The target is an Activator of HSP90 ATPase 1 family protein from Bacteroidota.

Target sequence: MDRTKIELEYIFRASPALLYTFFTTPAALVRWFCDEVDINGTTYTFVWSGSEEVAELVEDIENELVRFEFEDYEPGEYLELKMEKSPVTGETILTITDFCDADEVDDQRQLWDSQMKQLRQETGG

Starting nanobody, numbered sequentially along the chain: QVQLVESGGGLVQAGGSLRLSCAASGFPKSRAVMHWYRQAPGKEREWVAAINWRSGKTHYADSVKGRFTISRDNAKNTVYLQMNSLKPEDTAVYYCNVQYMFTPSDANSYWGQGTQVTVSS

The two are predicted to dock like this:
Amino acid sequence: MDRTKIELEYIFRASPALLYTFFTTPAALVRWFCDEVDINGTTYTFVWSGSEEVAELVEDIENELVRFEFEDYEPGEYLELKMEKSPVTGETILTITDFCDADEVDDQRQLWDSQMKQLRQETGG
Amino acid sequence: QVQLVESGGGLVQAGGSLRLSCAASGFPKSRAVMHWYRQAPGKEREWVAAINWRSGKTHYADSVKGRFTISRDNAKNTVYLQMNSLKPEDTAVYYCNVQYMFTPSDANSYWGQGTQVTVSS
Repeated sequence: MDRTKIELEYIFRASPALLYTFFTTPAALVRWFCDEVDINGTTYTFVWSGSEEVAELVEDIENELVRFEFEDYEPGEYLELKMEKSPVTGETILTITDFCDADEVDDQRQLWDSQMKQLRQETGG
Repeated sequence: QVQLVESGGGLVQAGGSLRLSCAASGFPKSRAVMHWYRQAPGKEREWVAAINWRSGKTHYADSVKGRFTISRDNAKNTVYLQMNSLKPEDTAVYYCNVQYMFTPSDANSYWGQGTQVTVSS
């Protein structure tokens, strides 16, 4: 199946600093992203419904960018969360880069939309 | 929309085998962790087995380890539960369930209607 990159943008009232903690801190990650997570250095072991999934944090720019490479993604693929504060509105622009099968693009977008609604609720809007 | 349809249940003697099927559609399988749960009359629903669709990693409840095998067939969009050495205490309605990675399991969880398995002594 052909693999494709997707990029999605979302607007948050939460600061880049607050969002960054929600992408890198176990206590915050379990509120929106996973059931459990254990961090050992740059190795993140996430749990979903008892299933352990390992990712490496390969880029980490505080308050700006977090990039994970999951073991079960194809080589060169990643999940990236990029945070920029708008100088005009003061809101945060969160850009999500992910990879998926080309025939799953619409489903992946819908799922990310739902997840970002949850993250927005957890971070105050 | 997510659709999960279980089949393959029935009546079987203790020591026998059954294979359950769960036909799955309407979701990005590459983010799915597929599960089998079961519920006996008067008991709480019990987790049985899981498979990560993309990676093929599997996990089992202690009560079924060595007797049950979960698998998937990508071409048929189907998850299987092969149940061997069945015991009367395996009698239950078996449910297929999908939960997505990147979200807590209690926030995004979809269930089939169930299929009855009855193991006679």

All structures and outcomes here are computed predictions, and none rests on a measured affinity.

The first variant combines binder mutations p.Ser30Lys in CDR1, p.Ser55Pro in CDR2 and p.Asn108Asp in CDR3. Ser30 hydrogen-bonds to target Glu104, Ser55 rests against target Asp72, and Asn108 grazes target Ser114. The variant is predicted to bind more weakly, so the starting design remains the baseline. Lys30 trades the Glu104 bonds for a salt bridge to target Asp101 but approaches the target's positive Arg3, while Pro55 and Asp108 make no stable contact. The trade at position 30 may be costly, though no mutation is isolated.

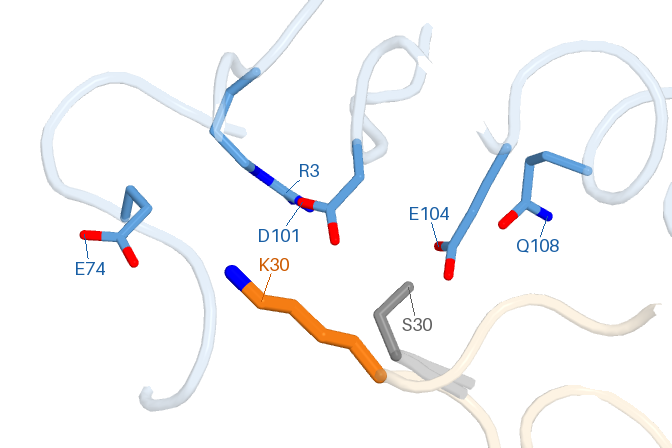
Binder mutation p.Ser30Lys, with the old side chain gray, the new one orange, and target residues including Arg3, Asp101 and Glu104 blue. Each close-up shows one of several predicted models, with close polar atoms joined by dashes; the discussion ignores those that don't recur across predictions.

In CDR2, p.Arg54Ala replaces an arginine that pairs with target Glu74 and hydrogen-bonds to the backbone of target Asp72, while lying near target Arg3. The mutation is expected to reduce affinity and is dropped. Alanine has no lasting hold on the target, suggesting that arginine's attractions outweigh its repulsion from Arg3.

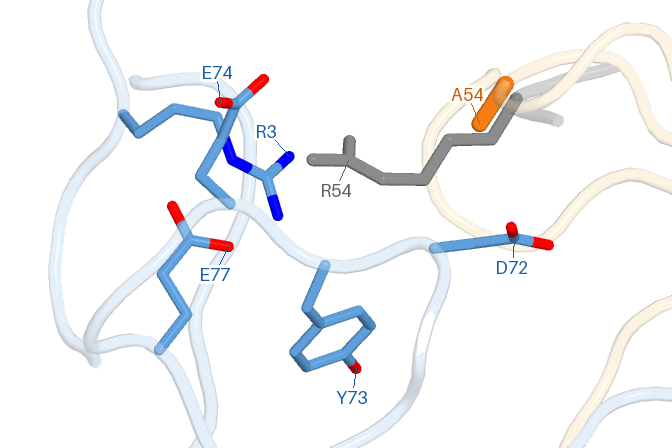
Mutation p.Arg54Ala near target Arg3, Asp72 and Glu74.

Mutation p.Met101Leu alters a CDR3 residue lying against target Trp48 and Glu53. Predicted binding is about the same, and methionine stays. Leucine keeps both partners, so either hydrophobic side chain seems to serve.

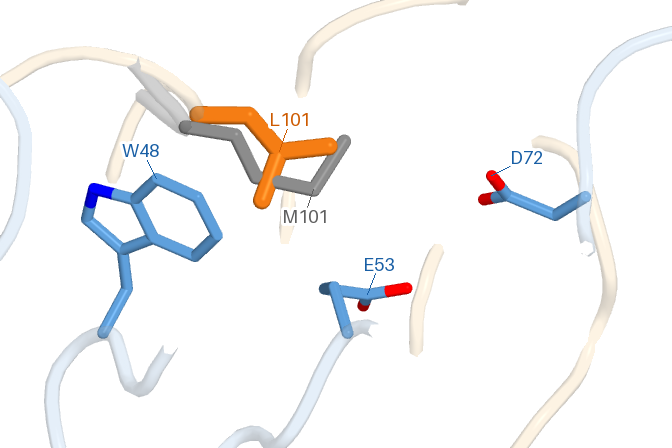
Mutation p.Met101Leu beside target Trp48 and Glu53.

Further along CDR3, p.Ser105Glu replaces a serine that hydrogen-bonds to target Asp35 through both backbone and side chain. Expected affinity hardly changes, and the baseline stands. Glutamate keeps the backbone bond but puts a negative charge near Asp35. New hydrogen bonds from binder His35 and Trp47 to the backbone of target Ser49 may offset that cost.

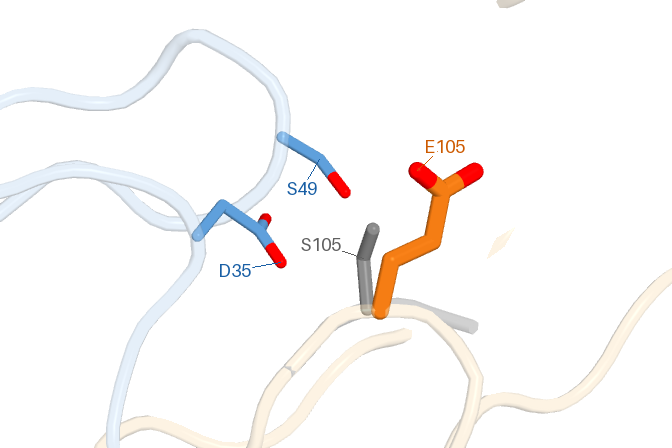
Mutation p.Ser105Glu with target Asp35 and Ser49.

With p.Ser55Gly, CDR2 gives up the small side chain resting on target Asp72. The change is computed to be neutral and is not retained. Glycine only brushes Asp72, which suggests that the serine contact contributes little.

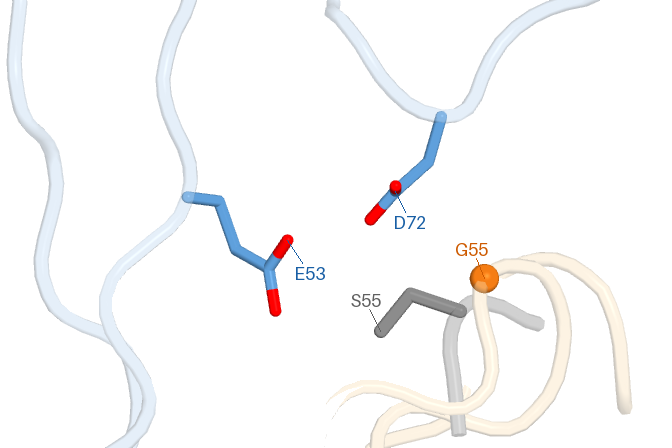
Mutation p.Ser55Gly near target Glu53 and Asp72.

Mutation p.Phe102Tyr adds a hydroxyl to the CDR3 ring seated among target Phe33, Trp48, Phe70, Leu79 and Trp112. By the model, this variant is less likely to bind, and phenylalanine stays. Tyrosine hydrogen-bonds to target Tyr73 and Asp98 but loses contact with Trp48, Phe70 and Leu79. The polar bonds apparently do not repay the lost hydrophobic packing.

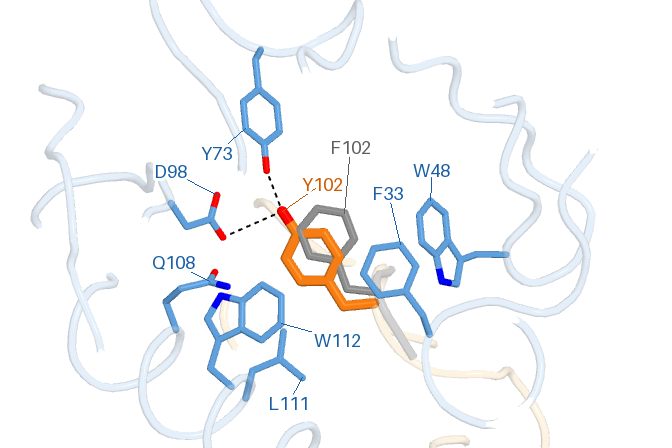
Mutation p.Phe102Tyr among target Phe33, Trp48, Tyr73, Asp98 and Trp112.

In CDR1, p.Arg31Met replaces an arginine that hydrogen-bonds to Gln108 and Gln115 on a target helix and lies along Gln108 and Leu111. The variant is predicted to bind about as tightly as the baseline, which is kept. Methionine preserves the packing without the hydrogen bonds, so the arginine's flexible hydrocarbon stem may matter more than its charged tip.

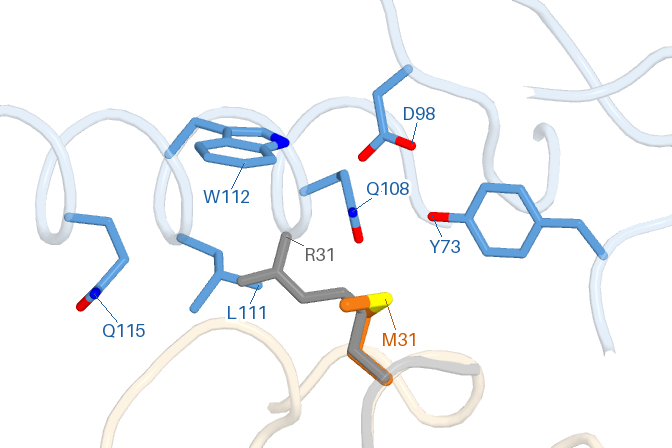
Mutation p.Arg31Met alongside target Gln108, Leu111 and Gln115.

Mutation p.Phe102Pro exchanges the aromatic side chain in the target's hydrophobic pocket for a small ring tied to the CDR3 backbone. This variant is expected to be a far weaker binder and is discarded. Proline still touches target Phe33, Trp48 and Trp112 and keeps the backbone bond to target Gln115, but it does not reach the pocket's Phe70 or Leu79. Binder Ser105 also loses its side-chain bond to target Asp35. An underfilled pocket is the likely cause, perhaps compounded by proline's constraint on the loop.

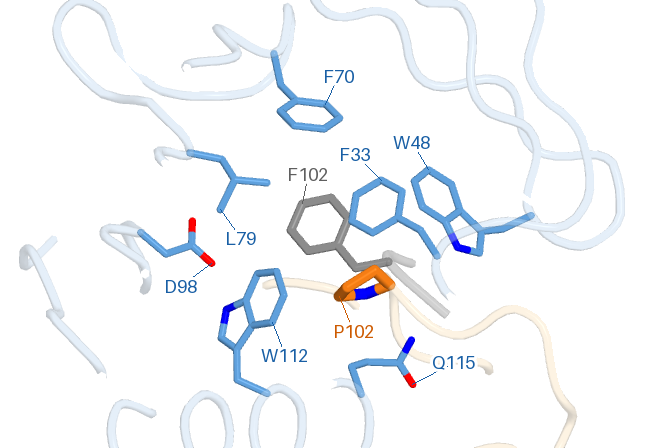
Mutation p.Phe102Pro among target Phe33, Trp48, Phe70, Leu79 and Trp112.

Mutation p.Arg31Tyr puts an aromatic ring where the CDR1 arginine meets target Gln108, Leu111 and Gln115. It is computed to be unfavorable, so arginine remains. Tyrosine hydrogen-bonds to target Tyr73, Asp98 and the Phe99 backbone, but leaves Leu111 and Gln115. Since methionine also lacks the Gln115 bond and is tolerated, the lost Leu111 contact or the ring's rigid bulk is the likelier problem.

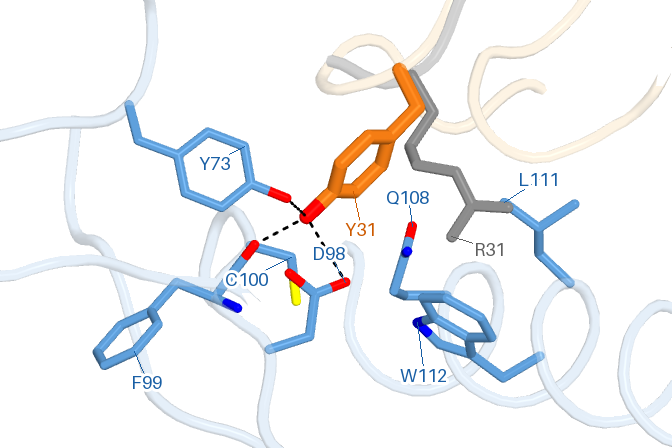
Mutation p.Arg31Tyr with target Tyr73, Asp98, Phe99, Gln108 and Leu111.

The next variant joins p.Ser30Arg in CDR1 with p.Gln99Arg and p.Met101Leu in CDR3. Ser30 hydrogen-bonds to target Glu104, Gln99 does so to target Ser49, and Met101 touches target Trp48 and Glu53. Together the mutations are expected to reduce affinity, and none is adopted. Arg30 lies against Glu104 but bonds instead to the backbone of target Phe99. Arg99 adds a salt bridge to target Asp35, while binder Pro104 loses contact with target Phe33 and Cys34. Leu101 keeps its partners and is neutral alone, so suspicion falls on one or both arginines.

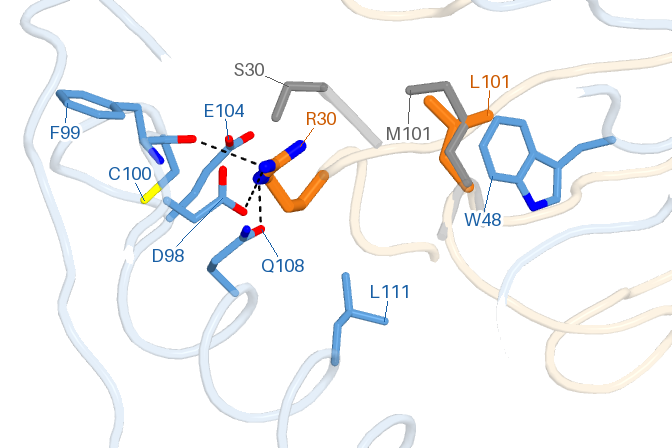
Mutations p.Ser30Arg and p.Met101Leu with target Trp48, Phe99, Cys100, Glu104 and Gln108.

Mutation p.Val33Ile lengthens a CDR1 side chain that touches only target Ser51. The variant is predicted to bind more tightly and becomes the baseline. Isoleucine also reaches target Trp48 and Glu53, while binder Tyr37, Trp47 and Ala50 gain contacts with target Ser49, Gly50 and Ser51, respectively. The extra carbon probably fills a gap beside this turn of the target.

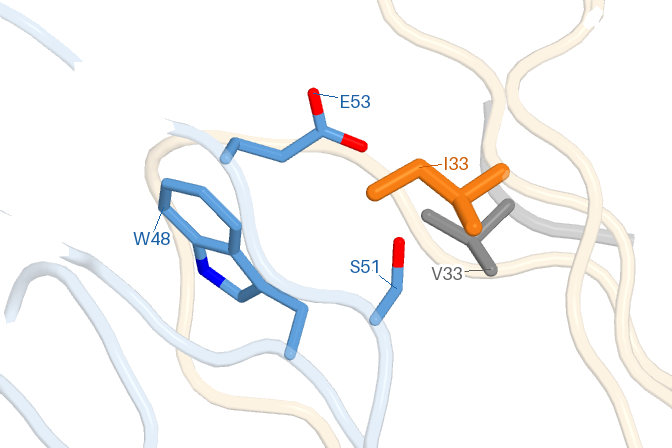
Mutation p.Val33Ile beside target Trp48, Ser51 and Glu53.

On this baseline, p.Asn52Asp places a charge on a CDR2 residue that hydrogen-bonds to target Glu53 and Asp72. The model rates the variant less likely to bind, and asparagine is kept. Aspartate cannot donate those bonds and is probably repelled by both acidic neighbors.

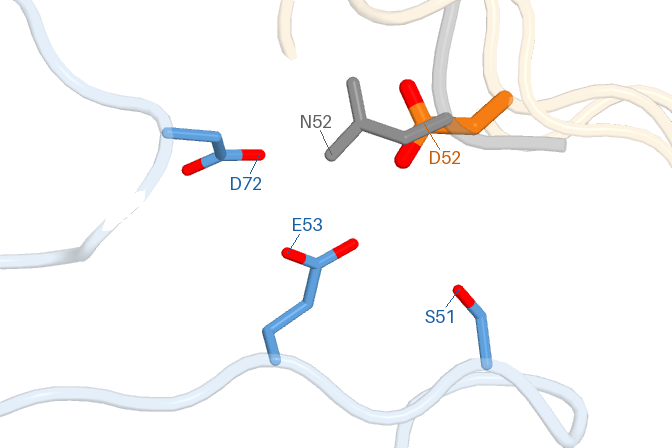
Mutation p.Asn52Asp near target Glu53 and Asp72.

Mutation p.His35Arg changes the CDR1 histidine that leans on target Ser49. A weaker binder is expected, so the baseline holds. Arginine gains a hydrogen bond to Ser49, but binder Tyr37 loses its own, binder Ala50 parts from target Ser51, and binder Arg31 from target Leu111. The longer side chain may disturb the surrounding fit.

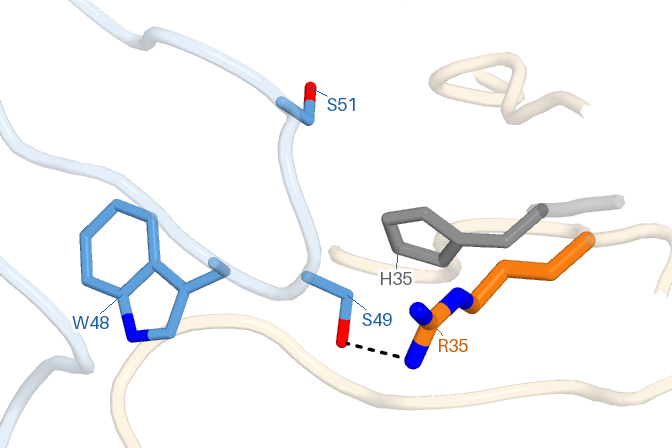
Mutation p.His35Arg with target Trp48, Ser49 and Ser51.

With p.Ile33Thr, a smaller, polar residue replaces the CDR1 isoleucine touching target Trp48, Ser51 and Glu53. The change is computed to be unfavorable, and isoleucine stays. Threonine makes no persistent contact, and the supporting contacts of binder Tyr37, Trp47 and Ala50 disappear. This supports a need for hydrophobic bulk here.

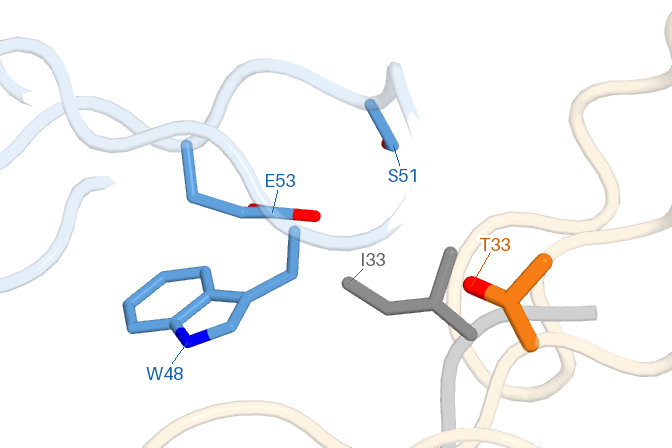
Mutation p.Ile33Thr beside target Trp48, Ser51 and Glu53.

Early in CDR1, p.Pro28Val replaces a proline that, in the current baseline, touches only target Asp107. The mutation is expected to enhance affinity and joins Ile33 in the baseline. Valine contacts target Glu104, Asp107 and Leu111, and binder Ser30 gains a hydrogen bond to target Gln108. Releasing proline's backbone constraint may let the loop settle better against the helix.

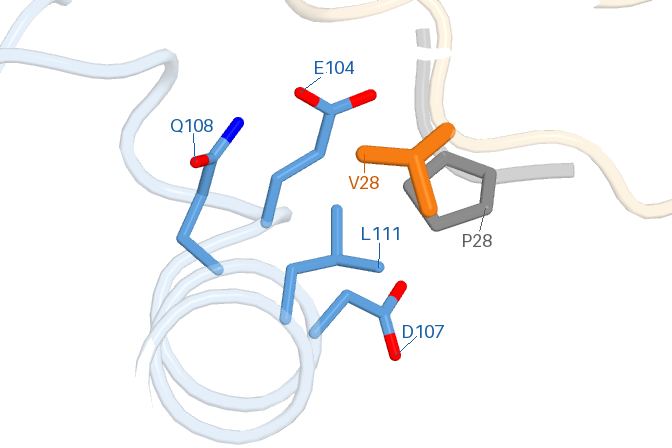
Mutation p.Pro28Val alongside target Glu104, Asp107, Gln108 and Leu111.

Mutation p.Met101Leu recurs in this background, where the CDR3 methionine touches target Phe70 as well as Trp48 and Glu53. Predicted affinity is essentially unchanged, and methionine is retained. Leucine misses Phe70 but keeps the others, so that extra reach seems dispensable.

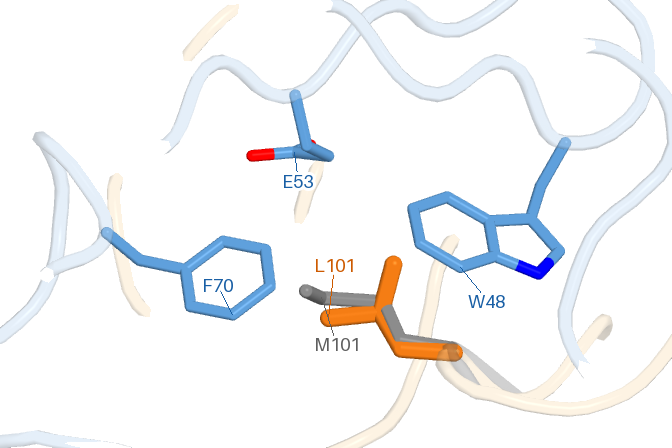
Mutation p.Met101Leu with target Trp48, Glu53 and Phe70.

Mutation p.Arg54Asn substitutes a short, neutral amide for the CDR2 arginine that lies against target Arg3 and forms a salt bridge with target Glu74. The variant is predicted to bind more weakly and is set aside. Asparagine merely skims target Asp72. As with alanine, the likely deficit is the length and charge needed to engage Glu74.

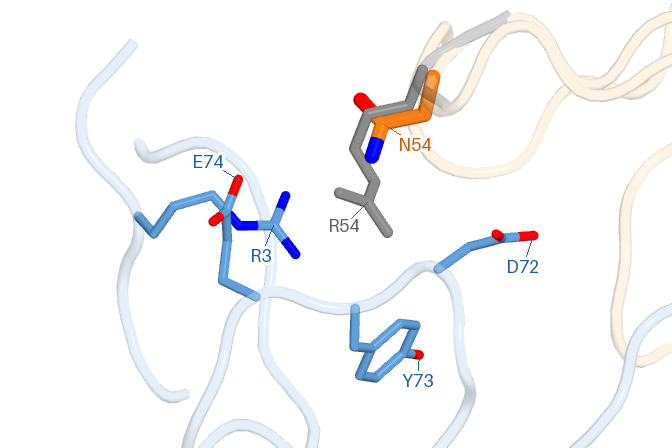
Mutation p.Arg54Asn near target Arg3, Asp72 and Glu74.

Another variant combines p.Ile33Leu in CDR1 with p.Gln99Gly and p.Thr103Val in CDR3. Ile33 sits against target Trp48 and Ser51, Gln99 only grazes that tryptophan, and the backbone of Thr103 hydrogen-bonds to target Phe33 and Trp48. By the model, the combination is more likely to bind, and all three mutations are kept. Leu33 preserves the packing, Gly99 has no stable contact, and Val103 keeps the backbone bonds while adding contact with target Gln115. That added packing may help, but threonine makes it in the starting design too, so the contacts do not clearly explain the gain and no single mutation can be credited.

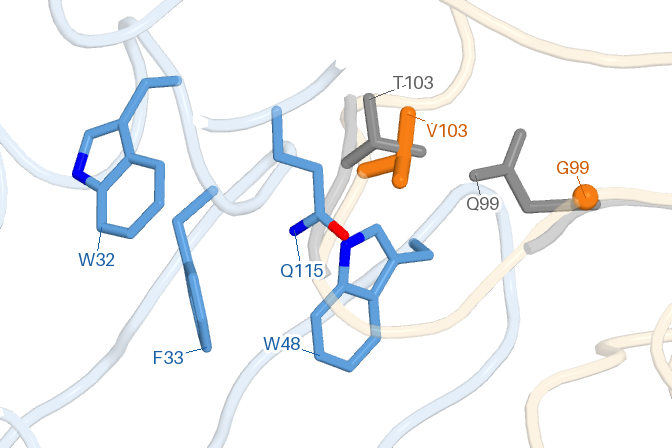
Mutations p.Thr103Val and p.Gln99Gly with target Trp32, Phe33, Trp48 and Gln115.

The best design overall carries p.Pro28Val, p.Val33Leu, p.Gln99Gly and p.Thr103Val. Its interface is modelled with confidence, and it is expected to be a far stronger binder than the starting nanobody.

Final sequence: QVQLVESGGGLVQAGGSLRLSCAASGFVKSRALMHWYRQAPGKEREWVAAINWRSGKTHYADSVKGRFTISRDNAKNTVYLQMNSLKPEDTAVYYCNVGYMFVPSDANSYWGQGTQVTVSS

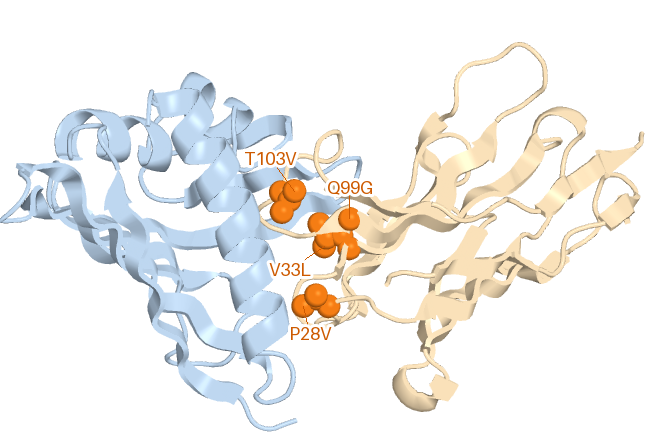
The whole final complex, with the target pale blue, the binder pale orange and the side chains that differ from the start as orange spheres.

The predictions favor a binder anchored by Phe102 in the pocket formed by target Phe33, Trp48, Phe70, Leu79 and Trp112. Beside that anchor, binder position 101 accepts methionine or leucine, and the backbone at 103 hydrogen-bonds to the target. Binder position 33 prefers a larger aliphatic side chain against target Trp48 and Ser51. Isoleucine has support on its own, whereas Leu33, Gly99 and Val103 are supported only as a set.

Along the target helix, the model favors valine at binder position 28 and a long, flexible arginine or methionine at 31. At the acidic patch of target Glu53, Asp72 and Glu74, it favors a hydrogen-bond donor such as asparagine at binder position 52 and arginine's reach and charge at 54. Glycine at binder position 55 and glutamate at 105 are tolerated.

The predictions argue most strongly against proline at binder position 102. They also disfavor tyrosine at 31 or 102, threonine at 33, arginine at 35, aspartate at 52 and short, neutral residues at 54. Long, positive residues at 30 or 99 are suspect, though tested only in combinations. On this target, new hydrogen bonds generally do not appear to make up for the packing they displace.